How does a binder grip a surface where long, positively charged lysine and arginine side chains lie among nonpolar and aromatic groups? Covering such a site means balancing the benefit of burying greasy surface against the cost of stripping water from charges. Here the target is a HigB family toxin from a type II toxin-antitoxin system of a Verrucomicrobiota bacterium, and the binder is a nanobody.

Target sequence: MRIIKEKFLRDSAEQYPKAAKYLAAWVKTVRSAAWRNLTEVRAAYPSADMVQAASKKPVIVFNVCGNTYRLIVAMHFNRQTAYTLRFLTHAEYTKDTWKDEL

Starting nanobody: EVKLVESGGGLVQPGGSLRLSCAASGSISSFELIGWYRQTPGKQRDLVADIDSDGEIYYGDSVKGRFTISRDNTKNTVYLQMNSLKPEDTAVYYCYGYSSRINEYWGQGTQVTVSS

Predicted structure:
Amino acid sequence: MRIIKEKFLRDSAEQYPKAAKYLAAWVKTVRSAAWRNLTEVRAAYPSADMVQAASKKPVIVFNVCGNTYRLIVAMHFNRQTAYTLRFLTHAEYTKDTWKDEL
Amino acid sequence: EVKLVESGGGLVQPGGSLRLSCAASGSISSFELIGWYRQTPGKQRDLVADIDSDGEIYYGDSVKGRFTISRDNTKNTVYLQMNSLKPEDTAVYYCYGYSSRINEYWGQGTQVTVSS
């Protein structure tokens, strides 16, 4: 799958060094993947969850470093593209304000 | 609501050039991605070229080196310069935008015909 705004992940890894190894592996995995649905995503990332934003559009939430961080991605399986939207601490994620922005 | 309007399509001979324009009714700086798809009858829309909000550009393999995408944020316009056109480039060209609010936008399309 093609990753849009991949620079966003490099910037996130610079800001949160504990996540750098996970994000590098995530990029490698997603670039080589041809996922068709959430079930296939969960085969690689069992804790991945689909959440609806305020726009009613679905996003996929990845747990990073256990529950320390969350990576928010919009995946379009029909176009084989992944949009990197947010990288949040647990505290930021639980506030739910990111849903109103999407 | 942002609207995308294509222009610049037409009939051109093989080896010729065309420049497509896509004008947005709102700010194109709100797009995470903006670019061009093309479609021939009976086939899915193929990615031609796009540019993200960081300025990273992608070209489809069949157009790389012949087509150039650019954007002008002050005019809310994205351009596709098409050089060395081939009959295989004949298609309807669609402007496509993906916003930071997870909205997809499609133009109505402009026909490009490459024929002698």
């Amino acid at each position: 799958m093609r990753i849009i705004k991949e620079k966003f992940l490099r910037d996130s890894a610079e800001q949160y060094p504990k996540a750098a190894k996970y994000l590098a592996a995530w990029v490698k995995t997603v670039r080589s993947a041809a996922w068709r649905n959430l079930t296939e995503v969960r085969a690689a990332y069992p804790s991945a969850d689909m959440v609806q934003a305020a726009s009613k559009k679905p996003v996929i939430v990845f747990n990073v470093c256990g529950n320390t961080y969350r990576l928010i991605v919009a995946m379009h399986f029909n176009r084989q593209t992944a949009y990197t939207l947010r990288f949040l601490t647990h505290a930021e994620y639980t506030k739910d304000t990111w849903k109103d922005e999407l | 609501e942002v609207k995308l309007v294509e222009s610049g399509g037409g009939l051109v001979q093989p080896g010729g050039s065309l420049r497509l324009s896509c004008a947005a009714s709102g700010s194109i700086s709100s797009f995470e991605l903006i670019g061009w798809y093309r479609q021939t009858p009976g086939k899915q829309r193929d990615l031609v070229a796009d540019i993200d909000s960081d300025g990273e550009i992608y070209y489809g393999d069949s157009v790389k080196g012949r087509f150039t995408i650019s954007r002008d944020n002050t005019k809310n316009t994205v351009y596709l310069q098409m050089n060395s056109l081939k009959p295989e480039d004949t298609a309807v060209y669609y402007c496509y935008g993906y916003s930071s609010r997870i909205n997809e936008y499609w133009g109505q399309g402009t026909q490009v015909t490459v024929s002698s």

All structures and binding effects described here are computed, not measured in a laboratory. Numbering is sequential along each chain and follows no antibody scheme. Residues belong to the binder unless marked as the target's. Each mutant is made from, and compared with, the best design so far, called the incumbent.

## Mutant 1

Q: What do p.Ile57Leu, p.Ile102Leu and p.Glu104Asp do together?

A: They are predicted to boost binding and are carried forward. In CDR3, Leu102 still rests against target Lys57 and Leu85 but leaves target Leu102, while the shorter Asp104 keeps the salt bridge to target Arg79. Position 57 in CDR2 makes no lasting contact either way. Elsewhere, Asp52 gains a hydrogen bond to the backbone of target Lys5, and Asp54 loses its salt bridge to that lysine. No single mutation can take the credit.

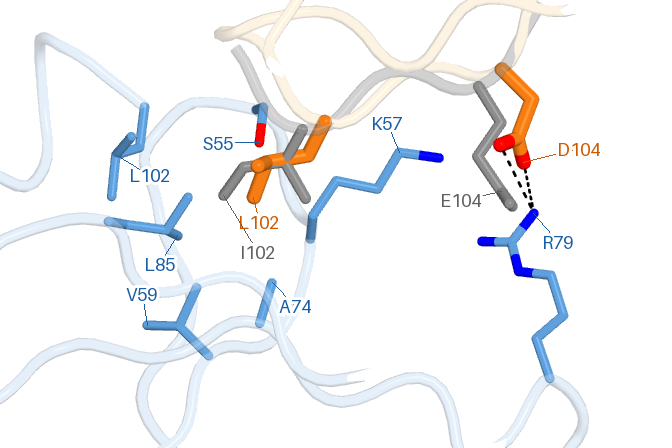
Mutations p.Ile102Leu and p.Glu104Asp near target Lys57, Arg79 and Leu85, with old side chains gray, new ones orange and target residues blue. Dashes in these pictures mark polar contacts in a single prediction; only those that persist from model to model count as bonds in the text.

## Mutant 2

Q: How does CDR3 respond to p.Tyr98Phe and p.Ser100Asn?

A: Predicted affinity rises, making this the incumbent. Without its hydroxyl, residue 98 loses a hydrogen bond to target His76, but the ring still meets target His76 and Tyr83 and adds target Ala74. Residue 100 stays peripheral. The patch may suit a nonpolar ring, though the two mutations are not separated.

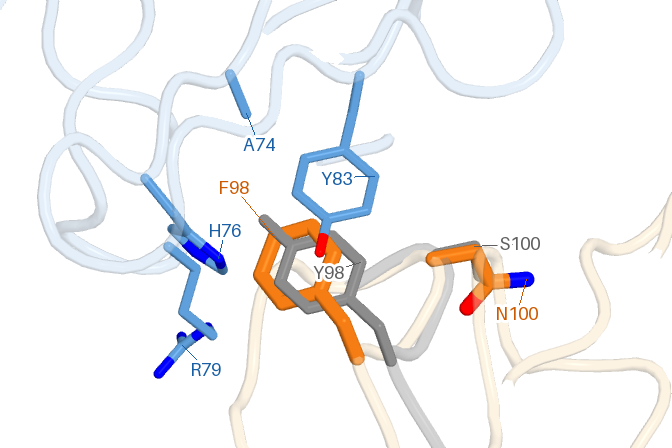
Mutations p.Tyr98Phe and p.Ser100Asn, with target Ala74, His76 and Tyr83.

## Mutant 3

Q: What follows from p.Arg101Trp in CDR3?

A: Predicted binding is much weaker. Arg101 donates hydrogen bonds to the backbone of target Asp100 and Glu101, which a bulky indole probably cannot reproduce. The mutant cannot be placed reliably, so its contacts are unknown.

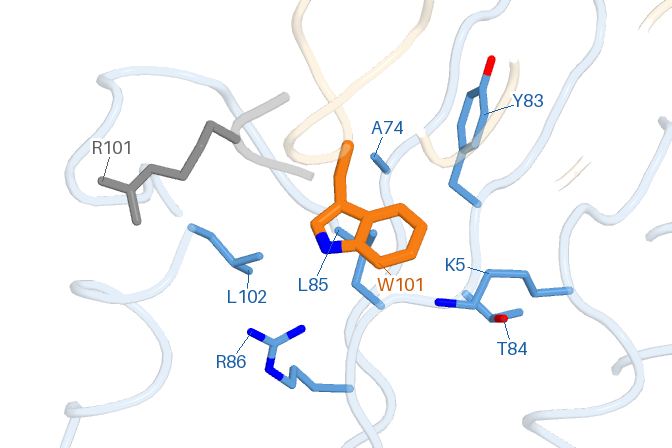
Mutation p.Arg101Trp overlaid on the incumbent's pose, with target Tyr83, Leu85 and Leu102.

## Mutant 4

Q: What is the effect of p.Tyr96Gly in CDR3?

A: It is expected to reduce affinity greatly. Tyr96 lies against target Arg79 and hydrogen-bonds to it. Glycine does neither, and framework Tyr37 loses touch with that arginine too. Added backbone flexibility may contribute.

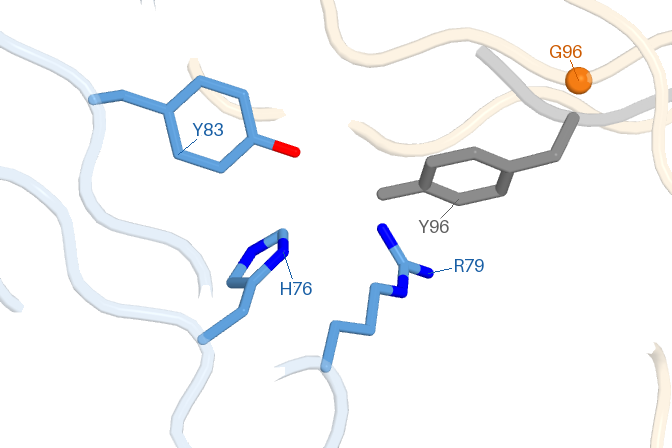
Mutation p.Tyr96Gly, with target His76, Arg79 and Tyr83.

## Mutant 5

Q: How does a mutant with p.Asp50Glu, p.Tyr58Asp and p.Asn100Arg fare?

A: It is predicted to bind far worse. In CDR2, Glu50 preserves the salt bridge to target Arg2, and Asp58 replaces ring packing on that arginine with another bridge. Residue 100 remains marginal. Extra charge pairing may not repay the lost packing, but any of the three mutations could be responsible.

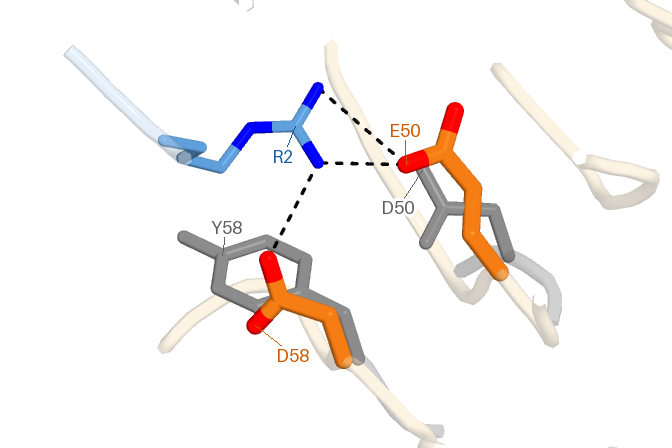
Mutations p.Asp50Glu and p.Tyr58Asp, with target Arg2.

## Mutant 6

Q: What happens with p.Asp52Thr, p.Phe98Val and p.Asp104Gln?

A: Predicted affinity falls sharply. Neutral Gln104 touches target His76 instead of pairing with target Arg79, and the smaller Val98 no longer reaches target Ala74. Either loss could matter. Residue 52 in CDR2 only grazes the target before and after.

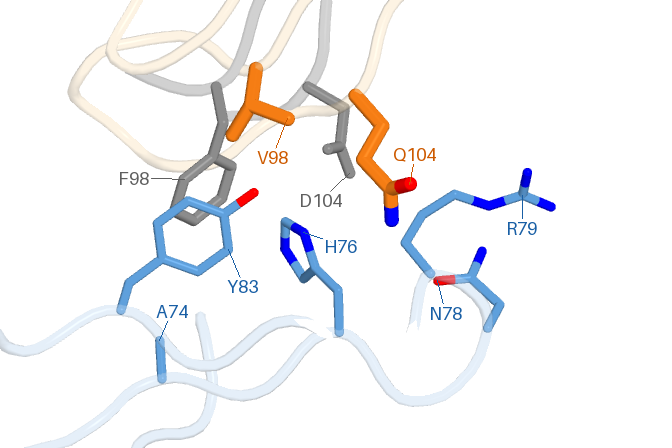
Mutations p.Phe98Val and p.Asp104Gln, with target Ala74, His76 and Arg79.

## Mutant 7

Q: What comes of p.Tyr58Phe with p.Leu102Tyr?

A: The pair is predicted to diminish binding greatly. Residue 58 keeps its contact with target Arg2. Tyr102 leaves target Leu85, reaches target Pro58, Val59 and Ala74, and adds hydrogen bonds, while Phe98 loses target Ala74. Despite its new contacts, the larger side chain may disturb neighboring packing.

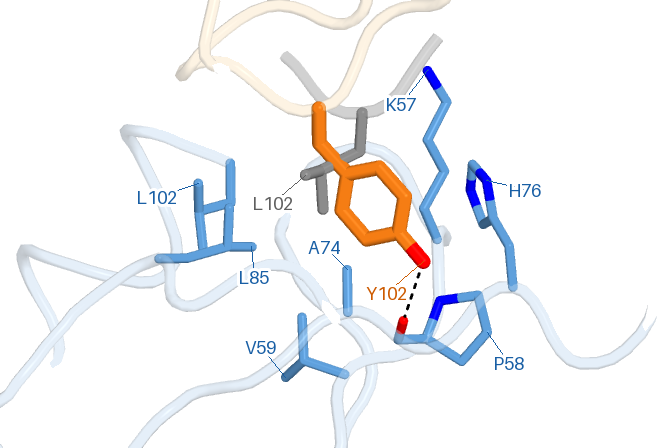
Mutation p.Leu102Tyr, with target Lys57, Pro58, Val59 and Ala74.

## Mutant 8

Q: What does p.Glu32Ile do in CDR1?

A: It is expected to enhance affinity, and this mutant becomes the incumbent. Glu32 forms a salt bridge with target Lys5 and touches target Tyr83; Ile32 simply packs against the lysine. Ser53 regains a hydrogen bond to target Lys5, and Asp54 a contact with target Lys7. Plausibly, isoleucine covers the hydrocarbon stem of target Lys5 while CDR2 satisfies its charged tip.

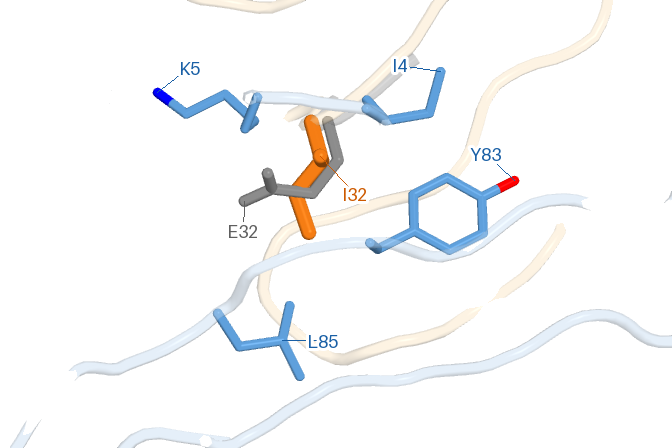
Mutation p.Glu32Ile, with target Ile4, Lys5 and Tyr83.

## Mutant 9

Q: How do p.Asp50Gln, p.Asp54Lys and p.Asp104Trp affect binding?

A: Predicted binding is far weaker. The three aspartates pair with target Arg2, Lys5 and Arg79, respectively, and no dependable arrangement emerges for the mutant. Removing these acids while adding a lysine probably spoils the charge match.

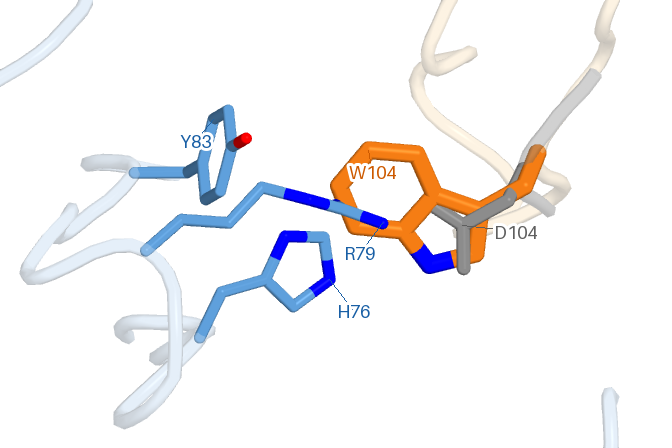
Mutation p.Asp104Trp overlaid on the incumbent's pose, with target His76, Arg79 and Tyr83.

## Mutant 10

Q: What about p.Ile32Val and p.Leu102Ile?

A: This mutant is predicted to bind worse. Val32 still meets target Lys5, and Ile102 retains target Lys57 and Leu85 while adding target Leu102. The contacts do not explain the decline.

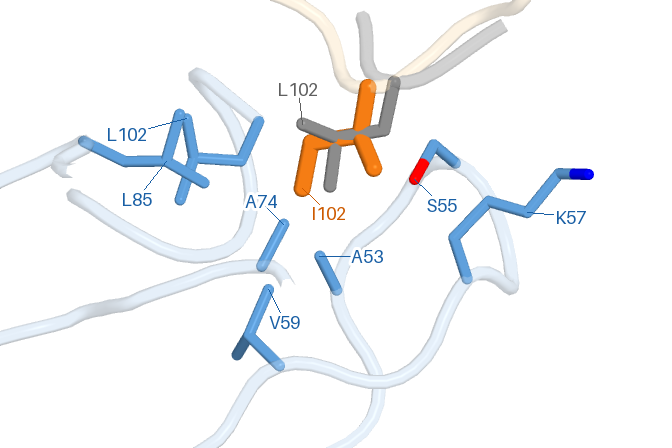
Mutation p.Leu102Ile, with target Lys57, Leu85 and Leu102.

## Mutant 11

Q: What results from p.Asp52Tyr?

A: Predicted affinity falls steeply. Asp52 sits against target Lys5 and hydrogen-bonds to its backbone. A large ring may not fit there, although the mutant's placement is too uncertain to show this.

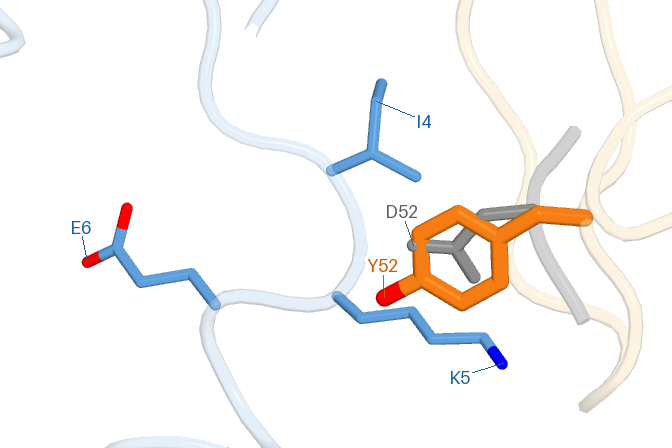
Mutation p.Asp52Tyr, with target Ile4, Lys5 and Glu6.

## Mutant 12

Q: How do p.Tyr58Arg, p.Tyr96Pro and p.Leu102Phe fare together?

A: They are predicted to diminish binding severely. The original residues contact target Arg2, Arg79, Lys57 and Leu85, whereas the mutant has no trustworthy modelled position. Arg58 might repel target Arg2, proline might distort the backbone, and Phe102 might crowd its neighbors.

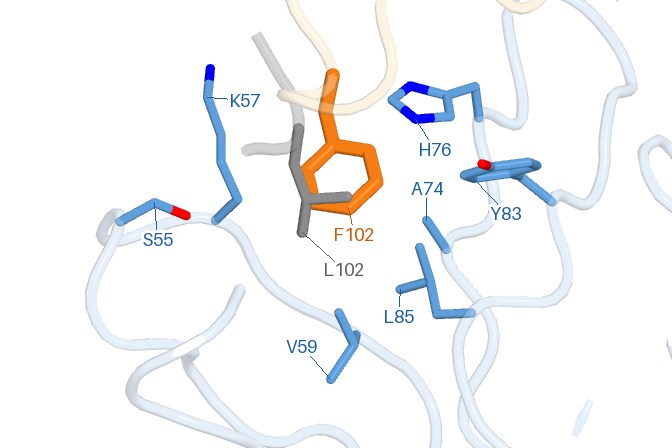
Mutation p.Leu102Phe, with target Lys57, Val59 and Leu85.

## Mutant 13

Q: What is the outcome of p.Asp50Glu, p.Glu56Ile and p.Leu102Val?

A: Predicted binding is weaker. Glu50 maintains the bridge to target Arg2, but Tyr58 shifts off that arginine and Asp52 loses its hydrogen bond. Residue 56 in CDR2 gives up only a faint contact with target Arg10. Val102 trades target Leu85 for target Val59 and Leu102. The cost could arise in either loop.

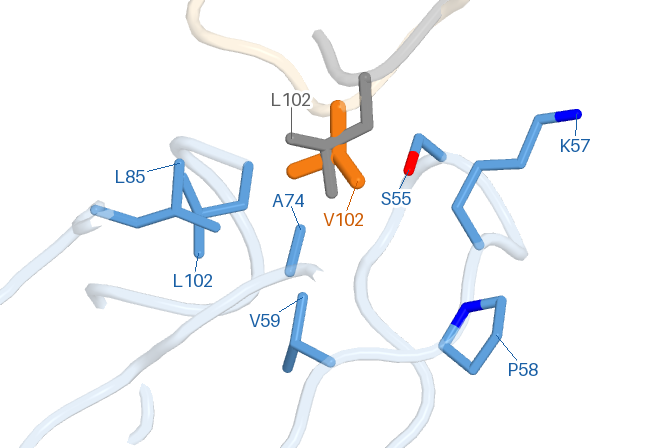
Mutation p.Leu102Val, with target Val59, Leu85 and Leu102.

## Mutant 14

Q: What do p.Leu33Gly and p.Tyr96Arg bring?

A: They are expected to reduce affinity. In CDR1, glycine removes the packing of Leu33 against target Ile4 and Tyr83. Arg96 hydrogen-bonds to target His76 and Tyr83 but puts a positive charge beside target Arg79, the tyrosine's former partner. Asp50 also loses its salt bridge. These costs seem to outweigh the new bonds.

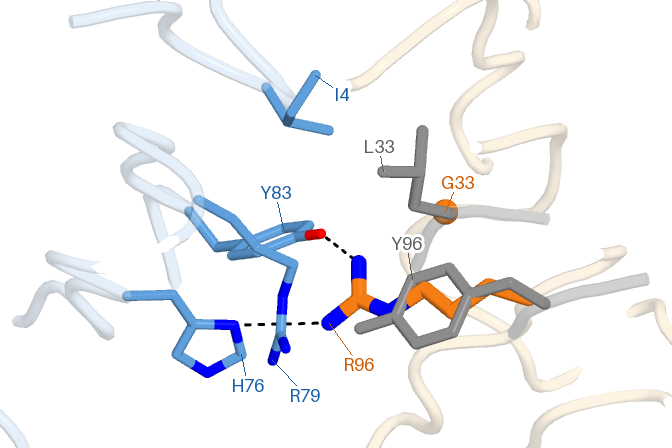
Mutations p.Tyr96Arg and p.Leu33Gly, with target Ile4, Arg79 and Tyr83.

## Mutant 15

Q: How does binding respond to p.Leu102Thr and p.Asp104Gly?

A: Predicted affinity falls a long way. Polar Thr102 hydrogen-bonds to target Ser55 and touches target Leu102, but abandons target Lys57 and Leu85. Gly104 cannot pair with target Arg79. Lost packing and lost charge may both count.

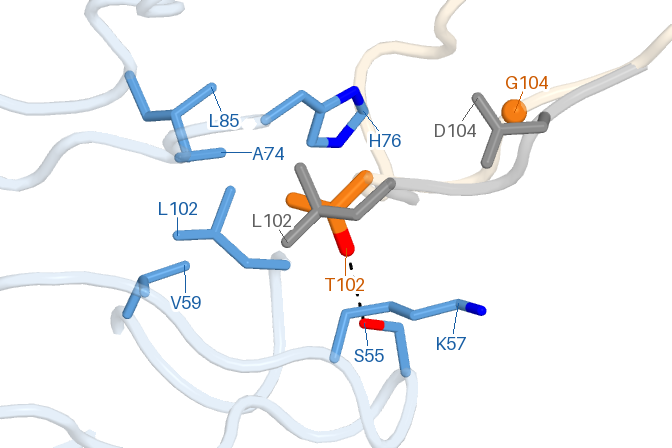
Mutations p.Leu102Thr and p.Asp104Gly, with target Ser55, Lys57 and Leu85.

## Mutant 16

Q: What does p.Asp52His change?

A: The mutant is predicted to bind worse. His52 leans on target Ile4 instead of bonding to the backbone of target Lys5, and Ile32 and Ser53 also lose hold of that lysine. This suggests that aspartate supports a local network.

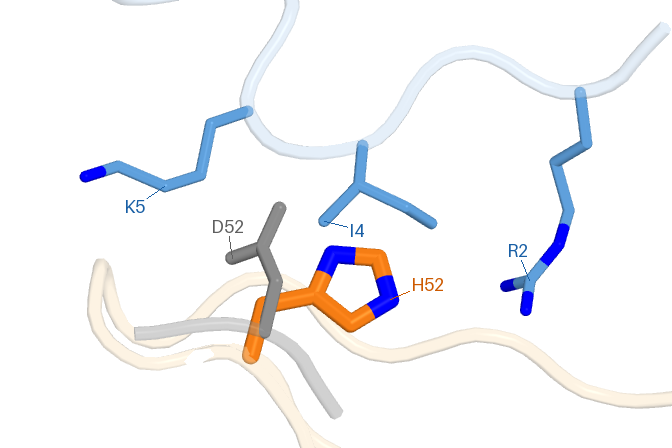
Mutation p.Asp52His, with target Arg2, Ile4 and Lys5.

## Mutant 17

Q: What follows from p.Phe98Thr and p.Asn100Met?

A: Predicted binding is much weaker. Thr98 keeps target Tyr83 but loses target Ala74 and His76, while residue 100 stays at the fringe. The missing ring is the likelier cause, though it is not tested alone.

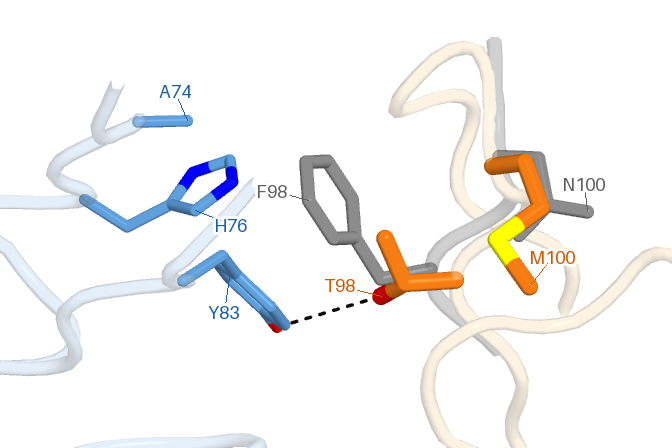
Mutations p.Phe98Thr and p.Asn100Met, with target Ala74, His76 and Tyr83.

## Mutant 18

Q: How does p.Asp52Trp fare?

A: It is predicted to diminish binding greatly. No reliable complex shows what replaces the aspartate's hold on target Lys5. As with tyrosine and histidine, ring bulk, lost charge or both may be responsible.

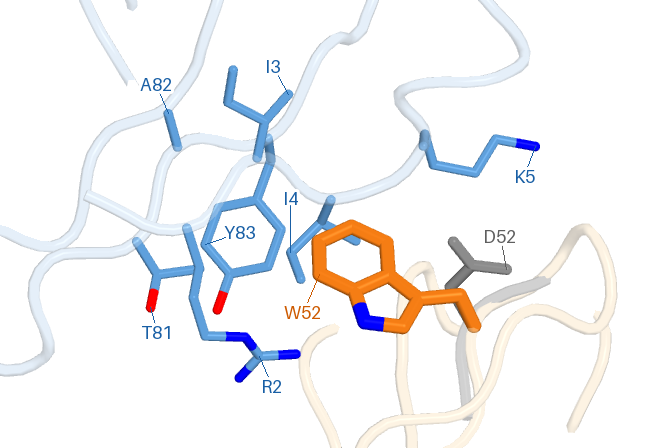
Mutation p.Asp52Trp overlaid on the incumbent's pose, with target Arg2, Ile4 and Lys5.

## Mutant 19

Q: What happens when p.Phe98Thr accompanies p.Leu102Lys?

A: This mutant is predicted to bind far worse. Thr98 again retains only target Tyr83. Lys102 gives up leucine's packing and merely brushes target Ser55 and Lys57, perhaps repelled by the latter. Arg101 also loses its bond to the backbone of target Asp100.

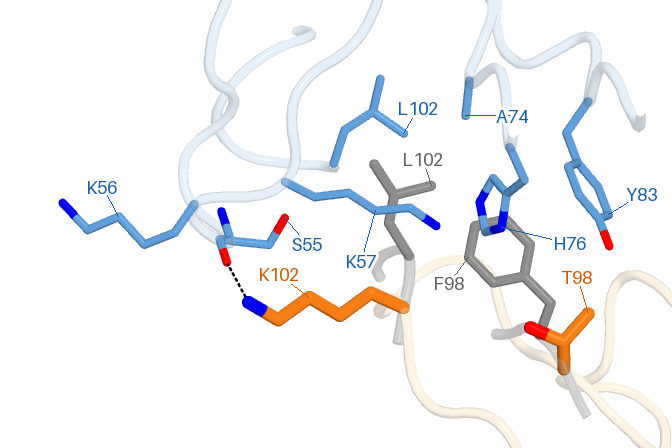
Mutations p.Leu102Lys and p.Phe98Thr, with target Ser55, Lys57 and Tyr83.

## What the target wants

The best design is mutant 8, which carries p.Glu32Ile, p.Ile57Leu, p.Tyr98Phe, p.Ser100Asn, p.Ile102Leu and p.Glu104Asp. It is predicted to bind far better than the start, through a confidently modelled interface.

Final nanobody: EVKLVESGGGLVQPGGSLRLSCAASGSISSFILIGWYRQTPGKQRDLVADIDSDGELYYGDSVKGRFTISRDNTKNTVYLQMNSLKPEDTAVYYCYGFSNRLNDYWGQGTQVTVSS

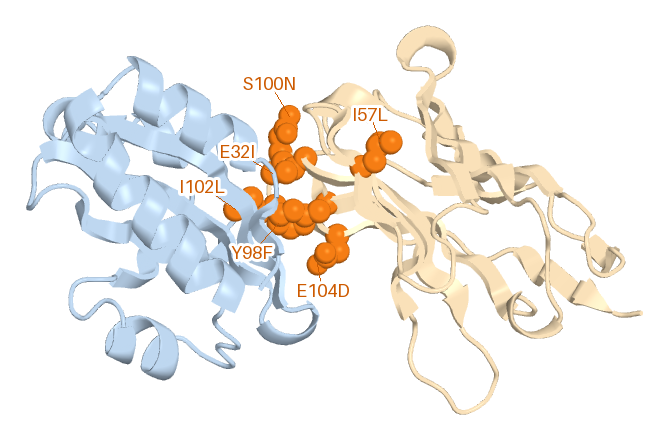
The final complex, with the target pale blue, the binder pale orange and side chains that differ from the start as orange spheres.

The predictions favor meeting the target's positive residues with both an acid and a packing partner: Asp50 and Tyr58 for target Arg2, Asp54 and Ile32 for target Lys5, and Asp104 and Tyr96 for target Arg79. Compact Asp52 and long Arg101 bond to the target's backbone, and Ser53 bonds to target Lys5. The nonpolar surface is best served by aliphatic Leu33, an aromatic ring at 98 and leucine at 102, although much of that evidence comes from combined mutations. Positions 57 and 100 make little direct contact.

The predictions disfavor rings at 52, tryptophan at 101 and glycine at 96, along with combinations that shrink residue 98, replace the binder's Leu102 or strip away the salt-bridging aspartates.